Interviewer: The starting design is a nanobody against a bacterial ACT domain-containing protein.

The target sequence is: MHAFHIHYRNTQGTLMRILTAVSRRGLEIHYLRALSSGSEHRADILLEVNPKQIGQLCRDWHAIVDVTDVRVGSPTPEMLGAAAGFGGPHPPASAGASGRSATAAMA

The nanobody starts as: QVQLVESGGGLVQAGGSLRLSCAASGIIFSEVIVAWYRQDPGKQRALVARILDDGGTVYDDSVKGRFTISRDNAKNTVHLQMNSLKPEDTAVYYCNAYDIEGSESYWGQGTQVTVSS

Structure prediction before any mutation:
Amino acid sequence: MHAFHIHYRNTQGTLMRILTAVSRRGLEIHYLRALSSGSEHRADILLEVNPKQIGQLCRDWHAIVDVTDVRVGSPTPEMLGAAAGFGGPHPPASAGASGRSATAAMA
Amino acid sequence: QVQLVESGGGLVQAGGSLRLSCAASGIIFSEVIVAWYRQDPGKQRALVARILDDGGTVYDDSVKGRFTISRDNAKNTVHLQMNSLKPEDTAVYYCNAYDIEGSESYWGQGTQVTVSS
Repeated sequence: MHAFHIHYRNTQGTLMRILTAVSRRGLEIHYLRALSSGSEHRADILLEVNPKQIGQLCRDWHAIVDVTDVRVGSPTPEMLGAAAGFGGPHPPASAGASGRSATAAMA
Repeated sequence: QVQLVESGGGLVQAGGSLRLSCAASGIIFSEVIVAWYRQDPGKQRALVARILDDGGTVYDDSVKGRFTISRDNAKNTVHLQMNSLKPEDTAVYYCNAYDIEGSESYWGQGTQVTVSS
């Protein structure tokens, strides 16, 4: 898992072009956050990729004129927690009224 | 260690030309993405032109047709030919190199371009 932080200018369709580069490669987005403050924009994307795919994405994103910076790093705890919580087993508290034993819920 | 050395900035009259150069050491220039950015006082850096490692080029609309980015792999340098300069082109220009394999970005110290009316 790698975290991508893509800084861009707010022009029409730039975020969609950033996401299209990911989707054209058939990659699953495990986490996405788009933030803005004034004229500054950042997309944070969590992807499962190998080193070759990282290079290909970085080239694709740098071909977009409104992309100003691309940084690659380790996933944050927030990203991993959000991705795991969505796809993982739900806490027993939401299903604890079903009468199943706590041991079975923890297995 | 990676170093970017910029040259070619200065004062020029409107309608004139300048050629900026960026020499890289400690990095293989044909394997990186190189760009020129500008910074106006109180603003964030903005892309002017970029040349990809495969030779593809990207230009901001404000400079299309006036500026040309080029790479000389034998000399490990990148150039920005700036023609038909306008007073609004006045800024500090920065060379940037992005190492795709290392996922790292390197910056030059900046060079002042001043276009007088």

How does it sit?

Designer: It covers a target helix and the neighbouring loop and strand. All structures and binding effects here come from computation, not experiment, and numbering runs sequentially along each chain, without an antibody scheme.

Target H62 is central, touched by binder I33, R50, L52 and Y98. Binder R50 also hydrogen-bonds to the backbone of target H62, I64 and V67, while binder D53 forms a salt bridge with target R59. In CDR3, I100 rests against target G55 and R59, and S103 against target V72.

Interviewer: What does I33→V in CDR1 do?

Designer: Predicted affinity falls sharply, and the complex has no reliable placement. Valine is only one carbon shorter, so isoleucine's extra reach toward target H62 may matter. The starting design remains the parent sequence, the one we mutate and compare against.

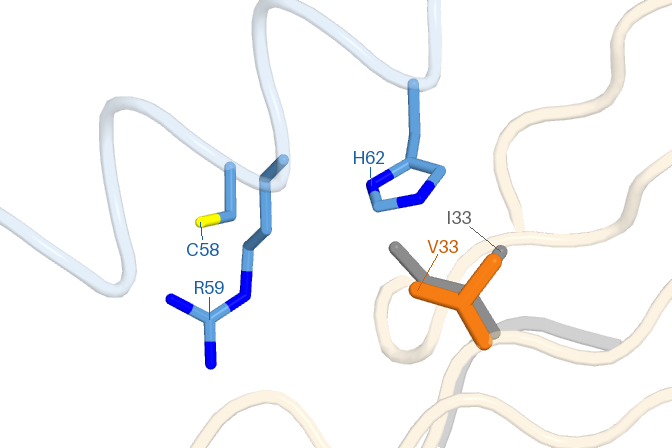
I33→V beside target C58, R59 and H62, with the old side chain gray, the new one orange and target residues blue. These views use one predicted model apiece and draw its polar contacts as dashes; the text follows the consensus of the predictions, so the two can differ.

Interviewer: And I33→V/V58→N/S103→A?

Designer: Predicted binding is greatly reduced, again without a dependable pose. In the parent, binder V58 touches target A63 and V65, and binder S103 touches target V72. Since I33→V is so damaging alone, this variant says little about the other two mutations.

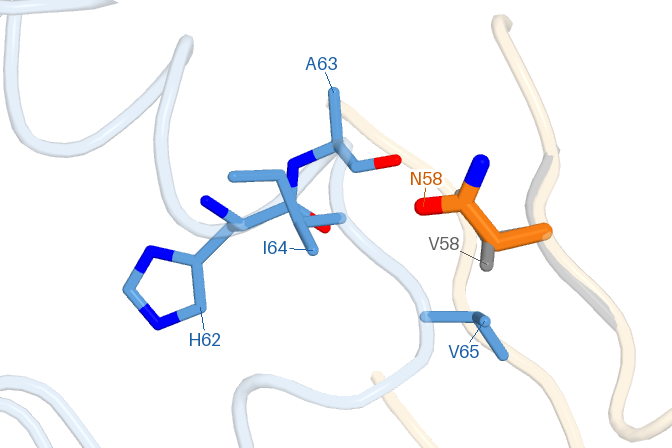
V58→N, laid onto the parent's pose, near target H62, A63, I64 and V65.

Interviewer: What about S103→E by itself?

Designer: Predicted affinity is much lower, and the docking becomes uncertain. A long, charged glutamate probably fits poorly where the small serine meets hydrophobic target V72.

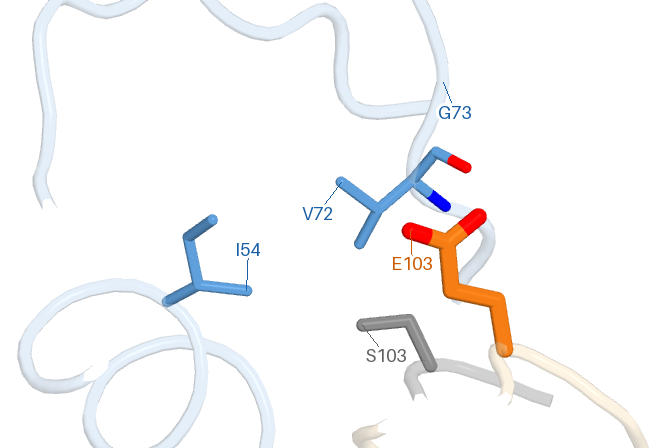
S103→E near target I54, V72 and G73.

Interviewer: How does I100→V/G102→S/S105→N fare, all in CDR3?

Designer: Predicted binding is essentially unchanged, so the parent stays. Valine keeps isoleucine's contacts with target G55 and R59, and binder position 102 has no lasting contact either way. Binder N105 hydrogen-bonds to target D69, which serine only grazes, and binder I33 gains contact with target R59. These additions bring no clear net benefit.

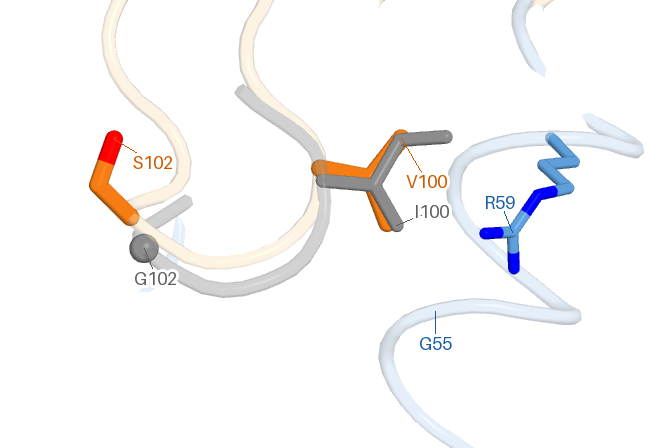
I100→V/G102→S with target G55 and R59.

Interviewer: What happens with Y98→L?

Designer: Predicted affinity falls steeply, with no trustworthy pose. The tyrosine spans target C58, H62 and V70. In this parent, the smaller leucine may leave too much of that surface uncovered.

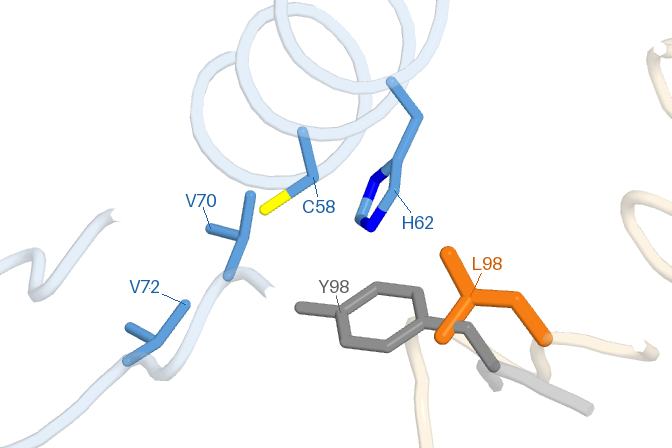
Y98→L among target C58, H62, V70 and V72.

Interviewer: And V34→S/Y98→F/S103→D?

Designer: This variant also has far lower predicted affinity and no settled placement. Binder V34 has no steady target contact, and phenylalanine keeps the ring at 98 but loses its hydroxyl. Aspartate at 103 puts a charge by target V72, as glutamate does, making it a suspect, though the three effects cannot be separated.

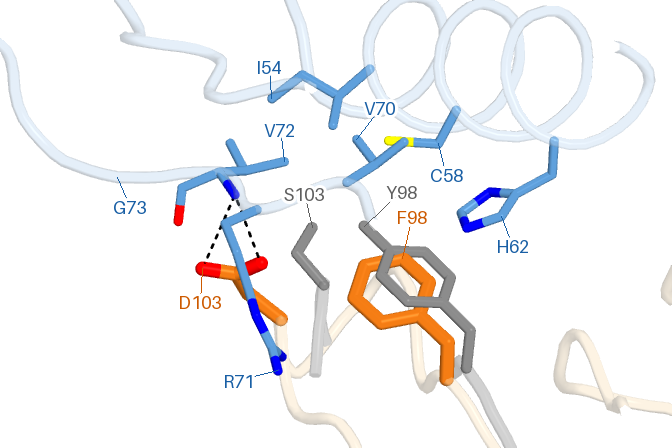
Y98→F/S103→D near target I54, C58, H62, V70 and V72.

Interviewer: What comes of I33→Q/R50→V?

Designer: A large fall in predicted affinity, and the pose is unresolved. Valine cannot supply arginine's hydrogen bonds to the target backbone, and glutamine puts a polar group where isoleucine meets target H62. Either could be responsible.

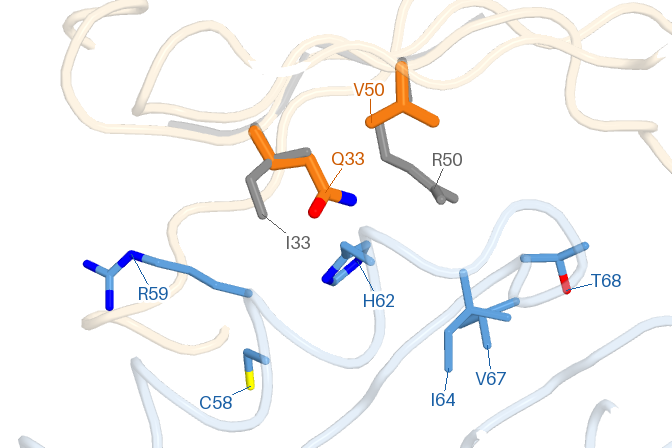
I33→Q/R50→V, laid onto the parent's pose, near target R59, H62, I64 and V67.

Interviewer: How about D53→E/V58→P/I100→P?

Designer: Predicted binding is strongly reduced, leaving no credible arrangement. Glutamate keeps the charge that pairs with target R59 but changes its reach. The prolines replace residues touching target A63 and V65 at one site and G55 and R59 at the other, and they may distort the binder's backbone.

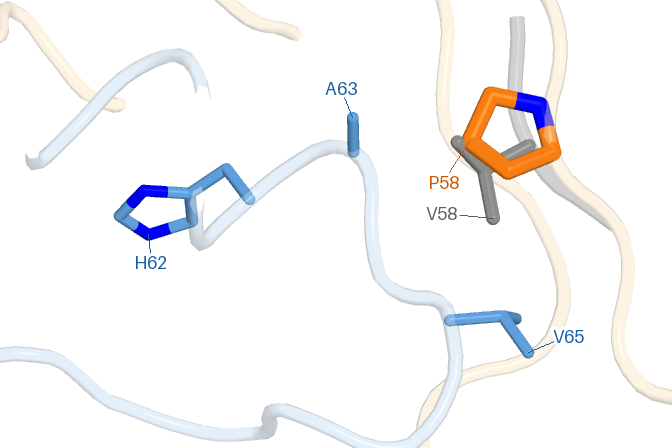
V58→P beside target H62, A63 and V65.

Interviewer: What does F29→L/S105→Y give?

Designer: Predicted affinity rises, and this becomes the parent sequence. Where serine only brushes target D69, binder Y105 lies against target D69 and V70 and hydrogen-bonds to target H62 and the V70 backbone. Binder S103 also gains a hydrogen bond to the target V72 backbone.

Tyrosine's broad ring and polar tip seem suited to bridging helix and strand. It is the likelier cause, since binder position 29 has no steady contact before or after, but neither mutation appears alone.

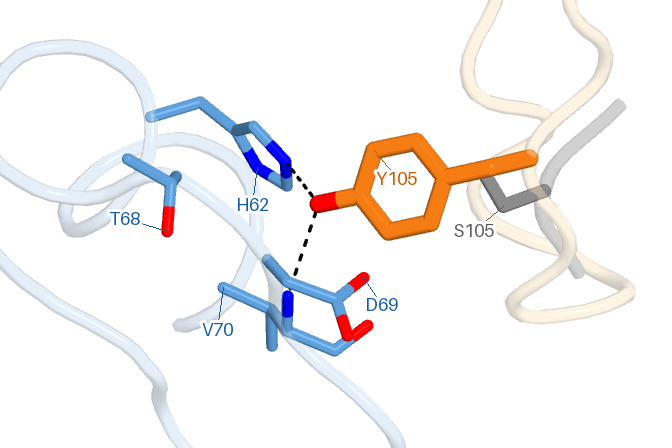
S105→Y with target H62, T68, D69 and V70.

Interviewer: From there, what about Y98→F/I100→V/Y105→T?

Designer: Predicted affinity is lower, so the parent stands. Threonine at 105 keeps none of the tyrosine's contacts. Binder F98 touches target C58 and H62 but lacks the hydrogen bond that Y98 makes to the target V70 backbone in this parent. Binder S103 loses its hydrogen bond too, and binder L47 moves from target V65 to T68. Valine at 100 preserves its contacts, so losing the tyrosines is the more plausible explanation.

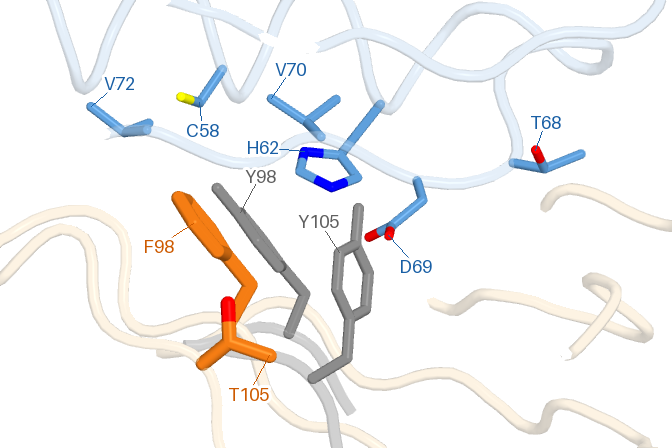
Y98→F/Y105→T near target C58, H62, D69 and V70.

Interviewer: And V58→N/Y98→L/S103→A?

Designer: Predicted binding is improved, and all three carry forward. The pose shifts. Binder N58 gives up contact with target A63 but stays against V65 and hydrogen-bonds to its backbone, which a valine side chain cannot do. Binder L98 touches target C58 instead of H62 and V70. Binder A103 leaves target V72 for P51 and I54, a nonpolar patch that suits a methyl group.

In the framework, Y37 meets target D69 and R45 forms a salt bridge with it, although R45 also nears the like-charged target R71. Binder L47, L52 and Y105 lose contact with target V65, H62 and D69, respectively.

Y98→L alone is very damaging in the starting design, so its effect appears to depend on context, perhaps on Y105 or the shifted pose.

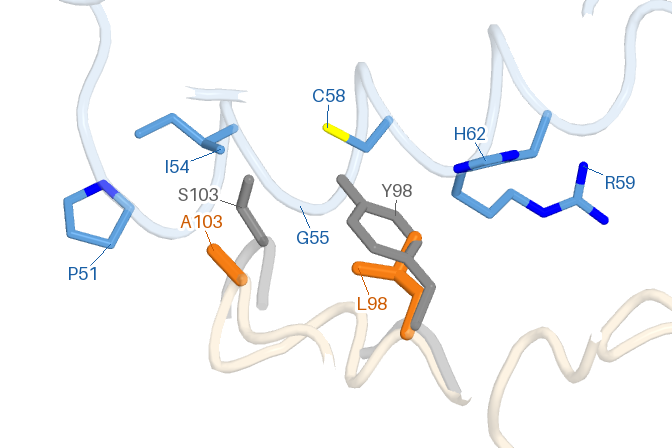
Y98→L/S103→A, with the old binder laid onto the new pose, near target P51, I54, C58 and H62.

Interviewer: What follows from L98→E/I100→T?

Designer: Predicted affinity falls a long way, and no pose is convincing. Leucine against target C58 and isoleucine against target G55 and R59 give hydrophobic cover to the helix. Charged and polar replacements there probably pay a cost for shedding water.

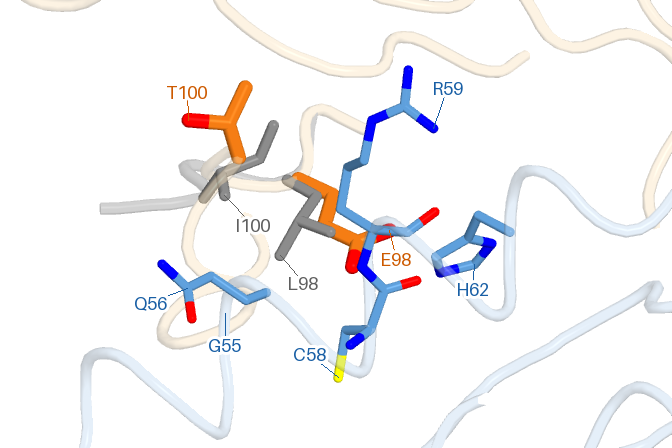
L98→E/I100→T, laid onto the parent's pose, near target G55, C58, R59 and H62.

Interviewer: What about V32→A in CDR1?

Designer: Predicted affinity is much higher, making this the new parent sequence. Neither side chain has a steady target contact. Elsewhere, binder Y37 gains a hydrogen bond to target D69, and binder L52 returns to target H62. Binder Y105 meets target C58 while losing its hydrogen bond to the V70 backbone.

The smaller residue may let the neighbouring loops settle differently, but the contacts do not fully explain so large a gain.

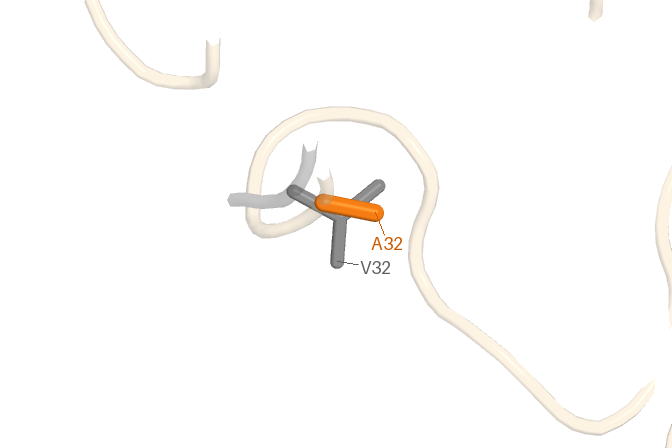
V32→A, with no target residue close enough to be drawn.

Interviewer: How does L52→I/D53→N/D54→E do in CDR2?

Designer: Predicted binding is severely reduced, with no reliable docking. In the parent, L52 rests on target H62 and A63, and both aspartates form salt bridges with target R59. These conservative-looking mutations move a branch point, remove one charge and extend the other, any of which could upset a close fit.

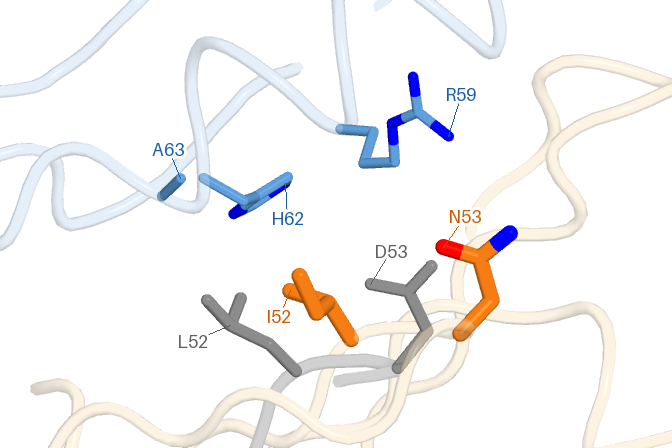
L52→I/D53→N beside target R59, H62 and A63.

Interviewer: And L52→A/D53→E?

Designer: Again predicted affinity is far lower and the placement uncertain. Alanine is probably too short to cover target H62 and A63, and glutamate may misplace the charge facing target R59. Keeping the charge is not enough to sustain this pair.

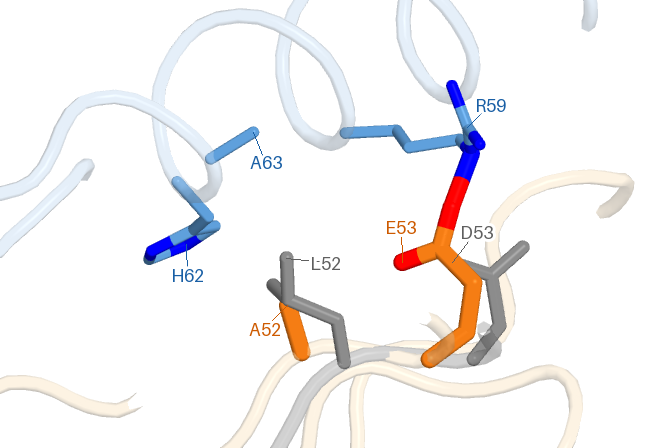
L52→A/D53→E beside target R59, H62 and A63.

Interviewer: What does R50→L/L52→R/L98→F do?

Designer: Predicted affinity falls heavily, without a well-defined complex. Leucine at 50 cannot hydrogen-bond to the backbone of target H62, I64 and V67. Arginine at 52 brings positive charge toward target R59, and phenylalanine adds bulk by target C58. Each is a plausible contributor.

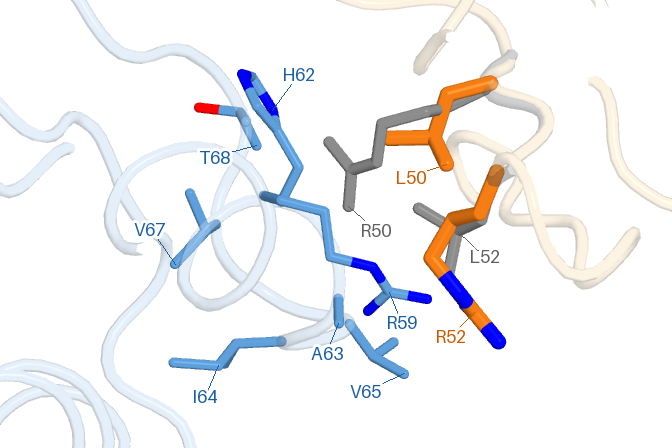
R50→L/L52→R, laid onto the parent's pose, near target R59, H62, A63, I64 and V67.

Interviewer: And A103→N?

Designer: Predicted binding is greatly reduced, and the pose is in doubt. Alanine tucks against target P51 and I54, where a larger, polar amide likely finds too little room or no partner. That agrees with the glutamate and aspartate variants at this position.

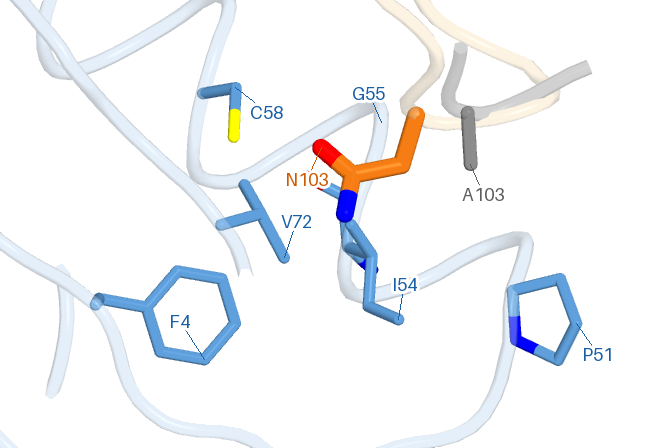
A103→N, laid onto the parent's pose, near target P51, I54, G55, C58 and V72.

Interviewer: Which design is best overall?

Designer: The one carrying F29→L/V32→A/V58→N/Y98→L/S103→A/S105→Y. Its predicted affinity is much higher than the start's, and its interface is confidently modelled, including a further salt bridge between binder D60 and target R9.

Its sequence is: QVQLVESGGGLVQAGGSLRLSCAASGIILSEAIVAWYRQDPGKQRALVARILDDGGTNYDDSVKGRFTISRDNAKNTVHLQMNSLKPEDTAVYYCNALDIEGAEYYWGQGTQVTVSS

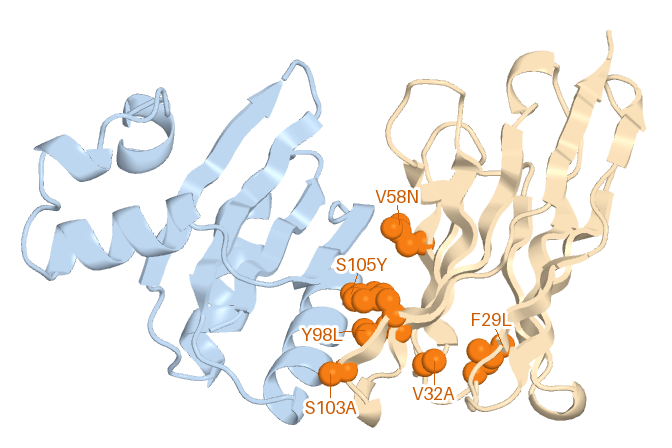
The whole final complex, with the target pale blue, the binder pale orange and side chains that differ from the start as orange spheres.

Interviewer: So what does this target want from a binder?

Designer: The predictions favor surrounding target H62 with binder I33, L52 and Y105, while binder R50 and N58 hydrogen-bond to the target backbone between H62 and V67. They favor aspartates at binder 53 and 54 facing target R59, and framework Y37 and R45 engaging target D69. The target helix suits hydrophobic side chains at binder 98 and 100, with leucine at 98 favored only in the later context. Binder 103 should stay small, and alanine helps at binder 32, just outside the interface.

They argue against shortening I33 and against larger polar or charged residues at 103. On evidence from combined mutations only, they also disfavor replacing R50 or Y105, reshaping positions 52 to 54, making 98 and 100 polar, and placing prolines at 58 and 100.